# Mutational analysis of a minibinder against a Deinococcus aminoglycoside phosphotransferase domain

The target is an aminoglycoside phosphotransferase domain-containing protein from Deinococcus sp. KSM4-11; the sequence shown may be a single domain of it. The site lies in its N-terminal half and comprises helices, strands and loops.

Target sequence: MPGDLLVDTLWRDPTSAERLGLRLGELHAWLHAWHVPDAICQVLRLPDDAPVQGKALLHLDLHLLNVLVHGGQLGTVLDWEGARLGDARLDVARTLSILSVDPAILALSPEHRQAVRRLRRAYLEAYSRATEVTSDGLAPFLAWAGRYLIKDLSGKVEDGTLDPARRWTRAWLRRAAGQRPS

Starting binder, 66 residues: MIRKIIDSSDNSSDFYKKLYKERKKFTPKEFKISNLFSIFYQLDEINKALSDKEKFEIILEAYDKL

Structure prediction before any mutation:
Amino acid sequence: MPGDLLVDTLWRDPTSAERLGLRLGELHAWLHAWHVPDAICQVLRLPDDAPVQGKALLHLDLHLLNVLVHGGQLGTVLDWEGARLGDARLDVARTLSILSVDPAILALSPEHRQAVRRLRRAYLEAYSRATEVTSDGLAPFLAWAGRYLIKDLSGKVEDGTLDPARRWTRAWLRRAAGQRPS
Amino acid sequence: MIRKIIDSSDNSSDFYKKLYKERKKFTPKEFKISNLFSIFYQLDEINKALSDKEKFEIILEAYDKL
């Protein structure tokens, strides 16, 4: 489907970062609020041993390269091949981890990294407002997402470039452990 | 507009082509709904498991709730 990628729109006009982030958070929250029909649940569920918690449609790879923009509006979301049913917080955490510690993001110029940070902040703000999910409620999911990112990229990138994702994972594991009642 | 395109479409493939052709006229809500249909085409297991009638019914139900 033709259209500009979200990343290309952001680079063309970095002052749009907050507006694009707000729209992405709203879109993602809307997708997670959609009640997935039983016919799709029966097909999309994978034959894994782990039980499925939650019934939201998860993209699990939503980021700047997987969204088209048309006329200033977010359009088609691409690359649904990894989709699952599950807890929407897994999906949010995946997006946040990619936009924070993916080696491709960390390799960006300082100006582009700043634009991504503004977009990421606005994304979480909009998602949280629509769903009441908070960053504190995300800690164990953010740790999971860090491990996911490391596993997904192992053997595909220089291993040292994954050190920020390893630090991310450890930090969120510590935060999640500190939140447990004793 | 989504209803008109569904009504004039022979099948889901024809619908997708016409939807793309009309995208310049879409409102933000129509873009949201168009994402649900693109999911049907991007997830092979869903695309194969649902008839065109079922896909259109799901799209219209979601559209009517917006």
């Amino acid at each position: 489907m033709p259209g500009d990628l979200l990343v290309d729109t952001l680079w063309r006009d970095p002052t749009s970062a907050e507006r694009l982030g707000l729209r992405l958070g709203e879109l993602h929250a809307w997708l997670h609020a959609w009640h997935v029909p039983d016919a799709i649940c029966q097909v999309l569920r994978l034959p894994d041993d782990a039980p499925v918690q939650g019934k939201a449609l998860l993209h699990l790879d939503l980021h700047l390269l997987n969204v088209l923009v048309h006329g200033g509006q977010l359009g088609t979301v691409l690359d649904w091949e990894g989709a699952r049913l599950g807890d929407a917080r897994l999906d949010v955490a995946r997006t946040l981890s990619i936009l924070s510690v993916d080696p491709a993001i960390l390799a960006l110029s300082p100006e582009h990294r700043q634009a991504v940070r503004r977009l990421r902040r606005a994304y979480l703000e909009a998602y949280s407002r629509a769903t009441e999910v908070t960053s504190d409620g995300l800690a164990p999911f953010l740790a999971w997402a860090g491990r996911y990112l490391i596993k997904d990229l192992s053997g595909k990138v220089e291993d040292g470039t994954l050190d920020p994702a390893r630090r991310w994972t450890r930090a969120w594991l510590r935060r999640a452990a500190g939140q447990r009642p004793s | 507009m989504i209803r008109k395109i569904i009504d004039s479409s022979d099948n889901s493939s024809d619908f997708y082509k016409k939807l793309y052709k009309e995208r310049k006229k879409f409102t933000p809500k129509e873009f949201k709904i168009s994402n649900l249909f693109s999911i049907f085409y991007q997830l092979d297991e869903i695309n194969k498991a649902l008839s065109d009638k079922e896909k259109f019914e799901i799209i219209l139900e979601a559209y009517d709730k917006l």

Every structure here is a prediction, and all binding outcomes derive from those predictions, not from experiment. Each step mutates the parent, meaning the best design so far, and is compared with it. Mutations always refer to the binder. The first parent is the starting design, which has no reliably modelled binding position.

## Step 1

Phe40Tyr, in helix 3, is predicted to be harmless, with no appreciable gain. The tyrosine adds a hydroxyl to the ring and rests against target Trp34, Pro37 and Ile40. This nonpolar patch suits an aromatic residue, yet the contact brings no computed advantage, and the parent stays.

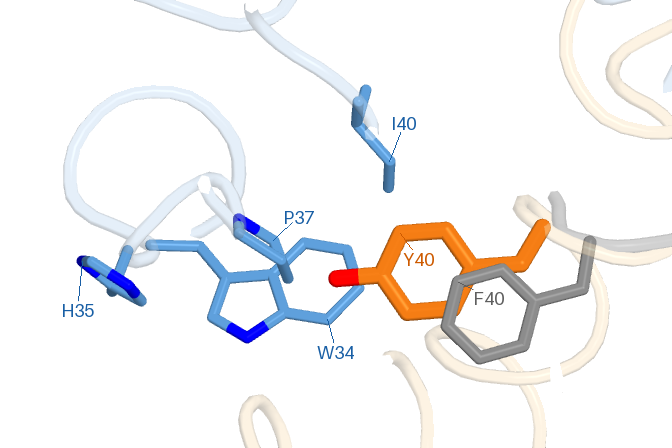
Phe40Tyr near target Trp34, Pro37 and Ile40, with the old side chain in gray, the new one in orange and target residues in blue. In every panel, a dashed line is a polar contact in that particular model; the description keeps to bonds found in a majority of the models.

## Step 2

Arg23Leu + Phe40Tyr + Gln42Tyr + Ala62Leu, spanning helices 2, 3 and 5, is predicted to diminish binding. The set removes a positive charge and adds hydrophobic bulk. Neither complex is modelled with confidence, so contacts cannot explain the decline. The set is discarded.

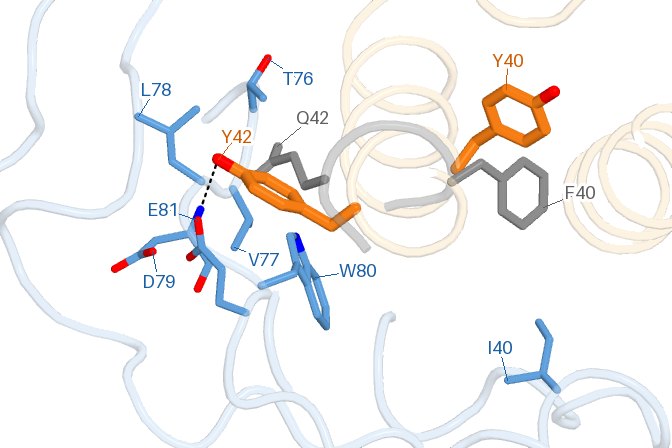
Gln42Tyr and Phe40Tyr with target Ile40 and the stretch from Thr76 to Glu81.

## Step 3

With Ile33Glu + Ile39Asn + Ile58Met, computed binding goes down. Two helix 3 isoleucines become polar, and one in helix 5 becomes more flexible. Lost hydrophobic surface may matter, but the binder's placement remains too uncertain to tell. The parent is retained.

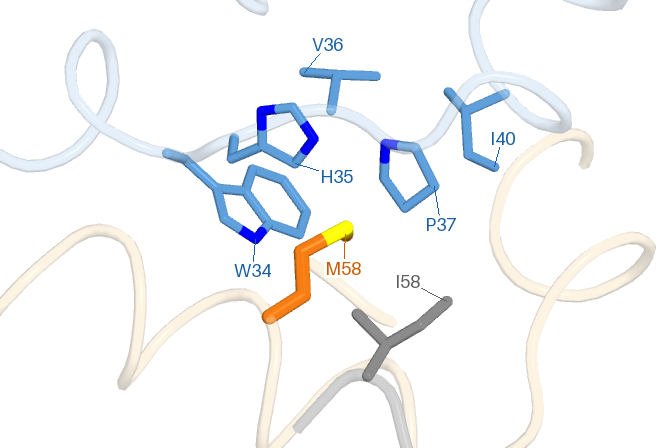
Ile58Met beside target Trp34 to Pro37 and Ile40.

## Step 4

Tyr16Ser, in helix 2, leaves computed binding about the same. A large ring gives way to a small polar group that makes no persistent contact with the target. The mutation is not adopted.

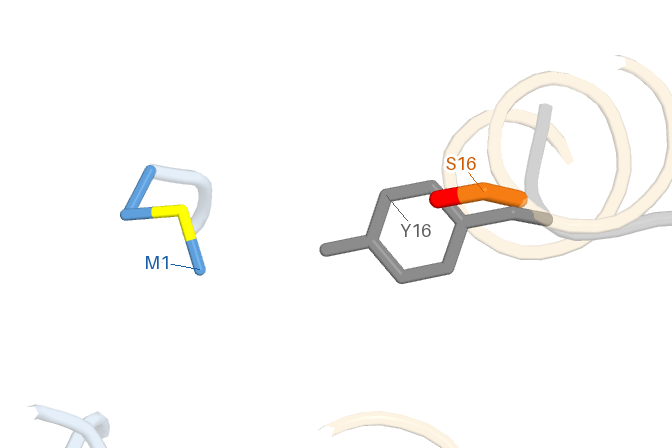
Tyr16Ser with target Met1.

## Step 5

Tyr20Met + Phe40Val + Ile58Tyr is predicted to be neutral. Helices 2 and 3 each lose an aromatic ring while helix 5 gains one. No dependable binding arrangement emerges, and the parent is unchanged.

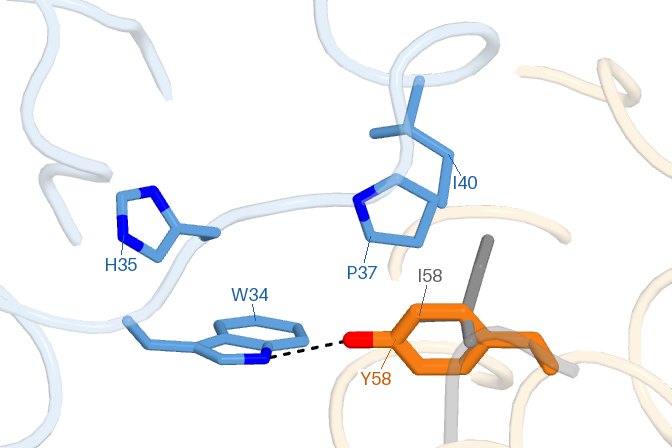
Ile58Tyr near target Trp34, His35, Pro37 and Ile40.

## Step 6

The combination Lys24Val + Phe40Glu + Glu45Asp, in helices 2, 3 and 4 respectively, is predicted to be harmful. It makes the binder more negative and replaces a hydrophobic ring with a carboxylate. Without a trustworthy interface the cause is unresolved, and the set is dropped.

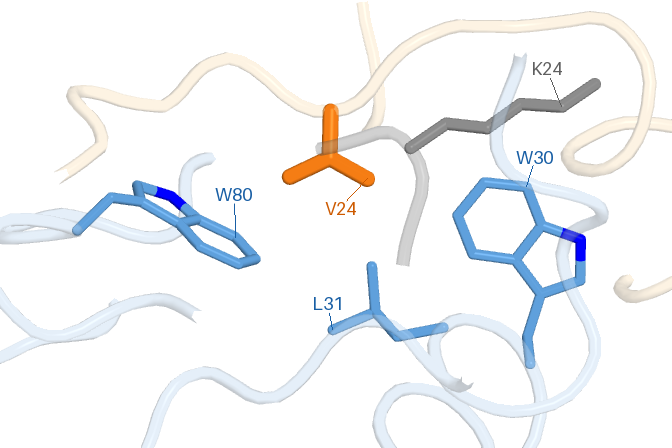
Lys24Val with target Trp30, Leu31 and Trp80, the old binder overlaid on the new pose.

## Step 7

Computed binding hardly moves with Phe31Tyr. Adding a hydroxyl to this helix 3 ring leaves the binder's position on the target unsettled, so the starting design remains the parent.

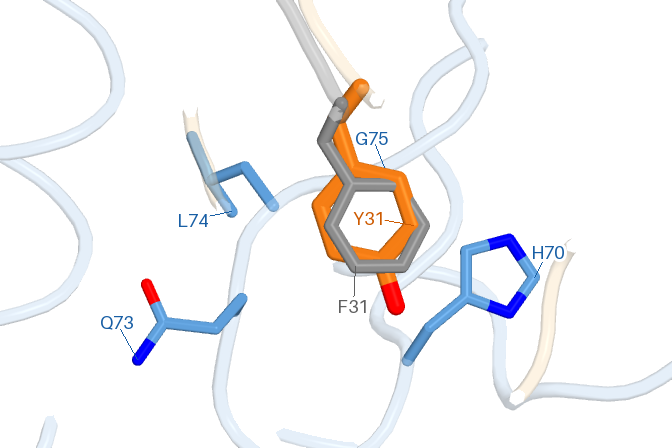
Phe31Tyr near target His70, Gln73, Leu74 and Gly75.

## Step 8

Tyr20Phe is predicted to make little difference. Removing the hydroxyl from this helix 2 residue yields no credible contacts to interpret, and the mutation is set aside.

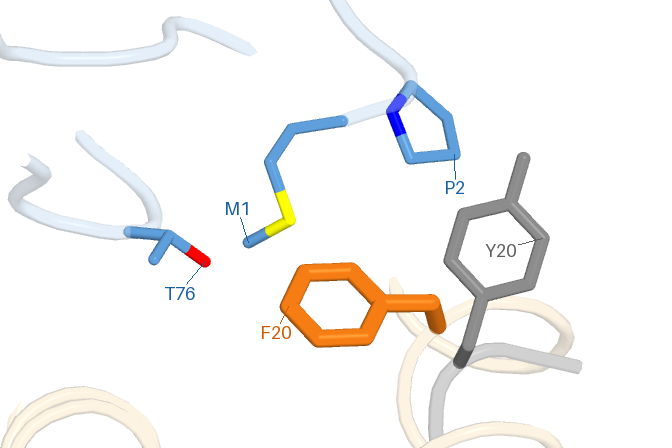
Tyr20Phe with target Met1, Pro2 and Thr76.

## Step 9

Phe31Asn + Asn35Ser + Ile39Phe + Leu43Phe is predicted to boost binding greatly. A defined interface now forms along helix 3 and the following loop.

Binder Asn31 hydrogen-bonds to the backbone of target Leu74 and lies against Gly75. Binder Ser35 packs on target Val77 and bonds to its backbone, while the serine's own backbone bonds to target Trp80. Further along, binder Phe39 nestles among target Ile40, Leu44, Leu57, Trp80 and Ala83, and binder Phe43, in the loop, meets target Leu44, Glu81 and Ala83.

Small polar groups plausibly suit the exposed backbone, while the rings cover nearby hydrophobic surface. No single mutation can be credited, and all four enter the new parent.

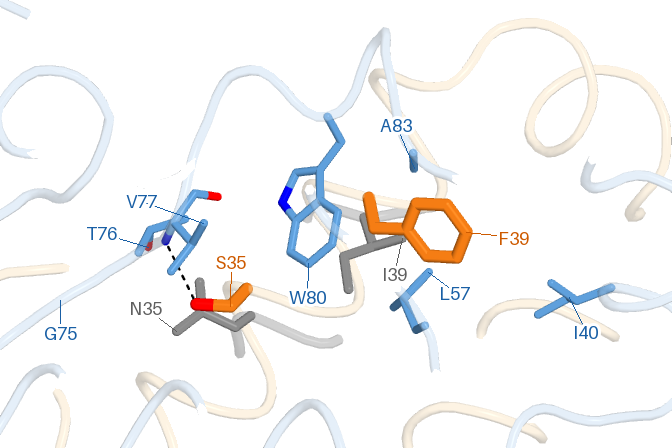
Asn35Ser and Ile39Phe with target Ile40, Leu57, Gly75 to Val77, Trp80 and Ala83.

## Step 10

Computed binding goes up sharply with Ala49Val, in helix 4. The alanine only grazes target Val43, whereas the valine packs against both Ala39 and Val43. Its two extra methyl groups probably fill a gap over this nonpolar helical surface. Elsewhere, target Val43 exchanges binder Ile46 for Phe43 as a partner, and binder Lys32 reaches target Leu27. Val49 is carried forward.

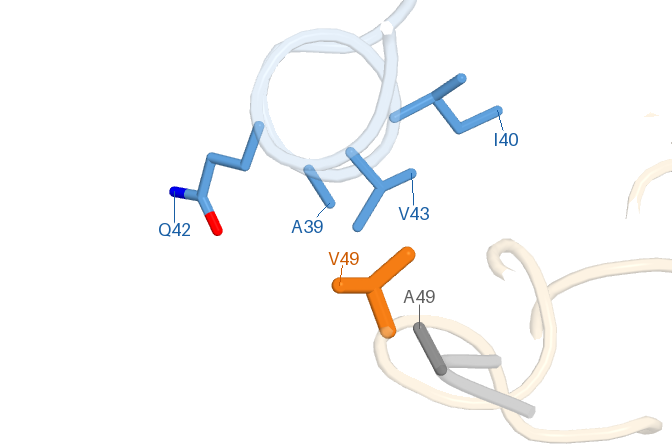
Ala49Val against target Ala39, Ile40, Gln42 and Val43.

## Step 11

Leu50Glu, in the loop after helix 4, is predicted to be very harmful. The leucine packs on target Ile40, but the glutamate holds no lasting contact, probably because a carboxylate is costly to bury against a hydrocarbon side chain. Binder Tyr20, Lys32 and Phe43 also lose packing on target Leu68, Leu27 and Glu81, respectively. Leu50 stays.

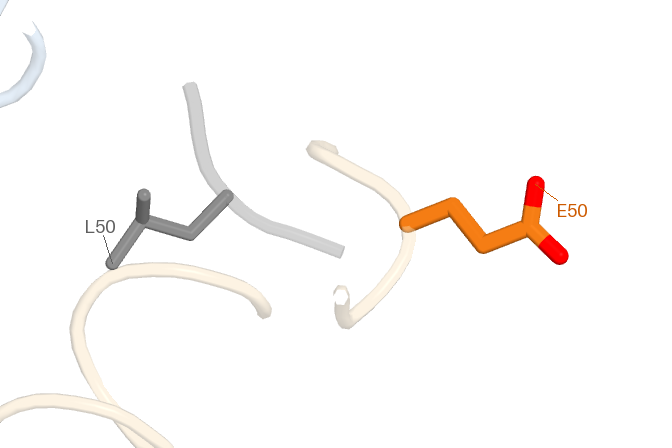
Leu50Glu with the old binder overlaid on the new pose and no target residue near enough to draw.

## Step 12

Ile33Leu + Phe43Tyr + Glu45Asp is predicted to diminish binding. In helix 3, binder Leu33 scarcely reaches target Trp30, on which the isoleucine packs, and binder Lys32 loses target Leu27. Binder Tyr43 trades packing on target Val43 for hydrogen bonds to the backbone of Val43 and Arg45. In helix 4, binder Asp45 keeps the contact with target Val43 and adds a salt bridge to Arg45. The polar gains apparently fail to repay the lost packing, and the parent stands.

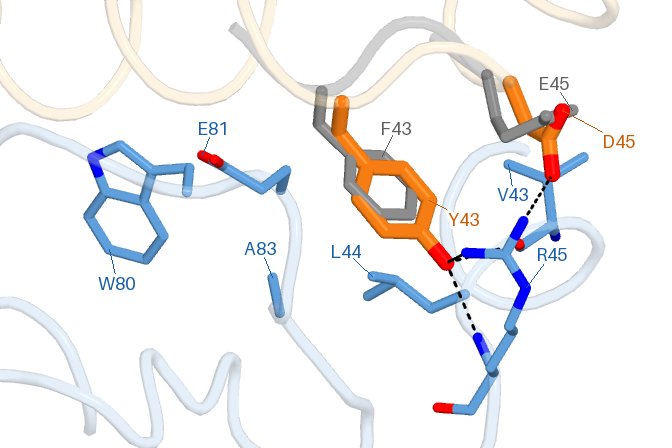
Phe43Tyr and Glu45Asp with target Val43 to Arg45, Trp80, Glu81 and Ala83.

## Step 13

Lys4Glu + Pro28Glu + Lys32Tyr is predicted to be helpful. Binder position 4, in helix 1, has no stable target contact before or after. In helix 3, binder Glu28 replaces a noncontacting proline and approaches target Glu26, a potentially repulsive pairing. Binder Tyr32 packs on target Leu27 and Trp30 as the lysine does, but its ring may cover them better. Binder Ala62 gains target Trp30, while binder Ile58 loses target Pro37. The individual effects are not separable, and all three mutations join the parent.

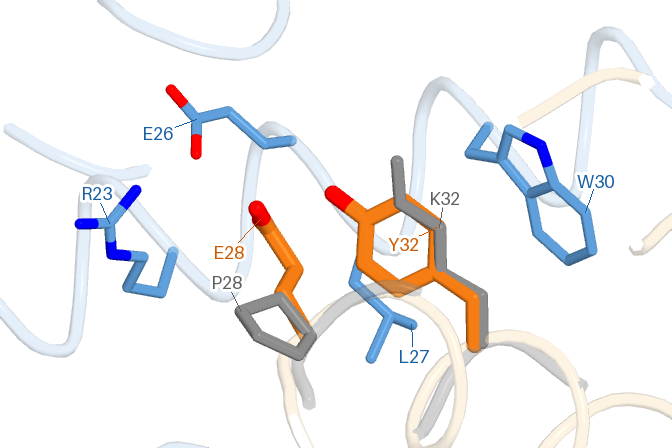
Lys32Tyr and Pro28Glu near target Arg23, Glu26, Leu27 and Trp30.

## Step 14

Computed binding goes down with Glu28Asp + Tyr32Gln + Gln42Met, all in helix 3. Binder Asp28 swaps the like-charge encounter for a salt bridge with target Arg23. Binder Gln32 still touches target Leu27 and Trp30, though binder Ala62 loses Trp30. Binder Met42 packs on target Leu78 and Trp80 but cannot reproduce the glutamine's hydrogen bonds to the backbone of Asp79 and Trp80. Losing these bonds or the tyrosine ring may outweigh the salt bridge. The set is rejected.

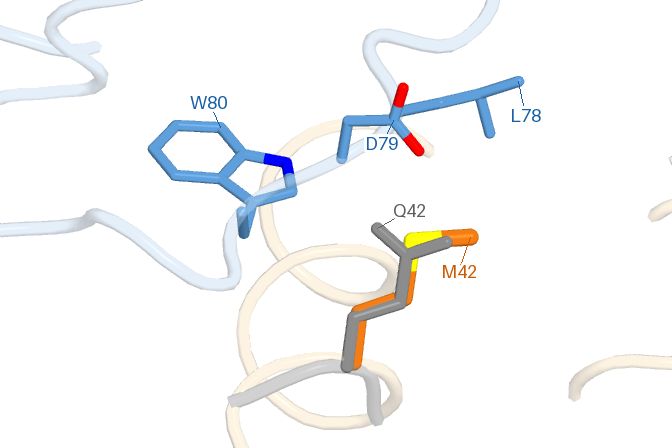
Gln42Met beside target Leu78, Asp79 and Trp80.

## Step 15

The helix 2 charge reversal Arg23Glu is predicted to be harmful. The binder's arginine forms a salt bridge with target Asp4 and packs on His70. The glutamate instead hydrogen-bonds to the side chain and backbone of target Thr76, while binder Lys24 takes up the His70 contact. These replacements seem worth less than the charge pairing, and the arginine is kept.

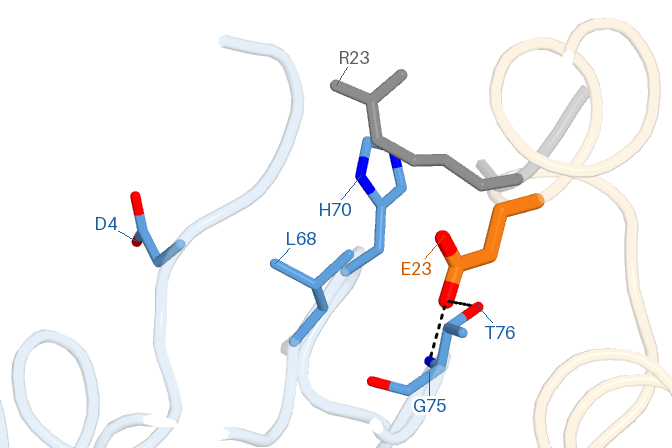
Arg23Glu with target Asp4, Leu68, His70, Gly75 and Thr76.

## Step 16

Ser34Asp + Phe43Trp + Leu66Thr is predicted to diminish binding severely. In helix 3, binder Asp34 keeps the serine's hydrogen bond to target Thr76 but not its packing. The bulkier binder Trp43 retains target Leu44 and Glu81 while losing Val43 and Ala83. At the binder's C-terminus, Thr66 replaces packing on target Trp30 with a hydrogen bond.

Binder Ser35 loses its bond to target Trp80, although new contacts form along target Leu74 to Thr76. Poorer packing at all three mutated positions could explain the result. The parent is retained.

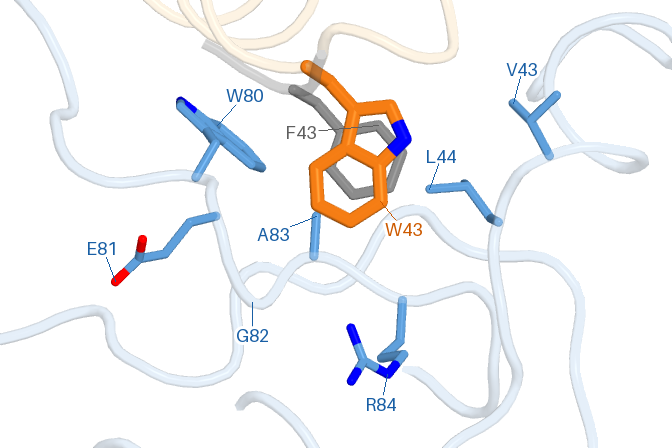
Phe43Trp with target Val43, Leu44 and Trp80 to Arg84.

## Step 17

With Asp7Asn + Tyr32Lys + Ile46Lys + Ser51Thr, computed binding goes down steeply. Binder positions 7, in helix 1, and 51, in a loop, make no consistent target contact in either design. Binder Lys32 keeps target Trp30 but loses Leu27. In helix 4, binder Lys46 gives up the isoleucine's packing on target Ile40 and only brushes Glu81.

Binder Ile33, Gln42 and Phe43 also shed contacts, while Phe43 and Ile58 gain target Ile40 and Pro37, respectively. Placing charges at hydrophobic contacts is a likely cause of the decline, and none of the mutations is kept.

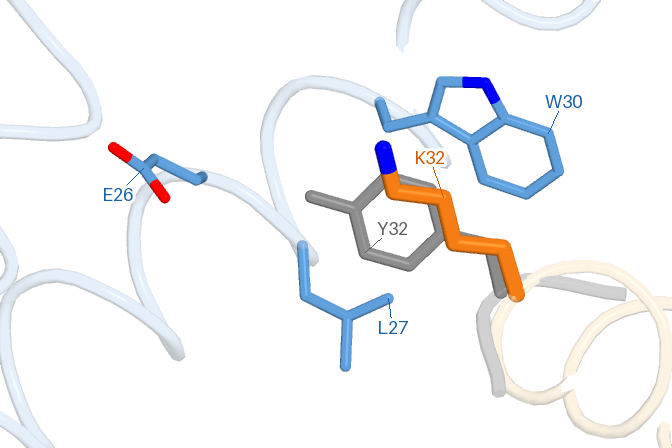
Tyr32Lys near target Glu26, Leu27 and Trp30.

## Step 18

Leu36Met + Phe43Ile + Glu45Thr + Leu66Ala is predicted to be strongly harmful. Binder Met36, in helix 3, preserves packing on target Trp30 and Trp34, and binder Ala66 still touches Trp30. Binder Ile43, however, loses target Val43, Leu44 and Ala83, contacting only Trp80 and Glu81, and binder Thr45 has little hold on Val43.

Helix 3 both gains and loses contacts, the losses including the bond from binder Ser35 to target Trp80. The smaller side chains probably leave hydrophobic surface uncovered. The set is discarded.

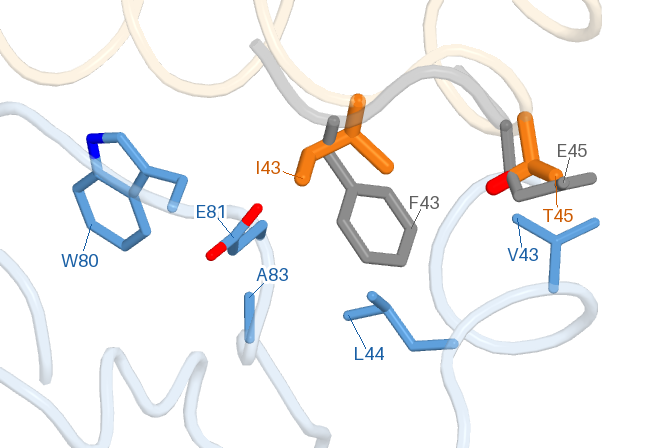
Phe43Ile and Glu45Thr with target Val43, Leu44, Trp80, Glu81 and Ala83.

## Final design and target preferences

The best design is the parent produced in step 13, carrying Lys4Glu + Pro28Glu + Phe31Asn + Lys32Tyr + Asn35Ser + Ile39Phe + Leu43Phe + Ala49Val. Its interface is confidently modelled, and its predicted binding far exceeds that of the start.

Final sequence: MIREIIDSSDNSSDFYKKLYKERKKFTEKENYISSLFSFFYQFDEINKVLSDKEKFEIILEAYDKL

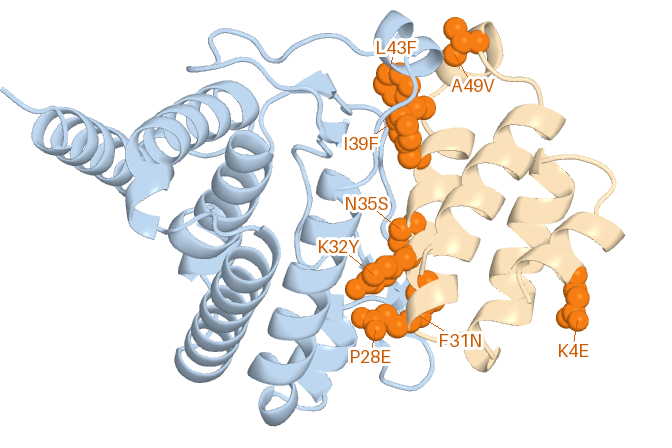
The final complex, with the target in pale blue, the binder in pale orange and side chains that differ from the start as orange spheres.

The predictions favor hydrophobic coverage of two target regions. Around target Ala39, Ile40, Val43, Leu44, Trp80 and Ala83, they favor phenylalanines at binder positions 39 and 43, with aliphatic residues at 46, 49 and 50. Single mutations support Val49 and Leu50, whereas the phenylalanines are tested only in combinations. Target Leu27, Trp30 and Trp34 are covered by binder Tyr32, Ile33, Leu36, Phe40, Ile58, Ala62 and Leu66.

Along target Leu74 to Trp80, the models favor neutral hydrogen-bonding side chains: binder Asn31, Ser34, Ser35, Ser38 and Gln42, most of which engage the target backbone. At the edge, they prefer arginine at binder position 23, which pairs with target Asp4, as does binder Tyr20 through a hydrogen bond.

The predictions disfavor glutamate at binder positions 23 and 50 and, less certainly, lysine at 46 or replacement of Phe43 by tyrosine, tryptophan or isoleucine. Above all, they argue against giving up hydrophobic packing to gain a polar contact.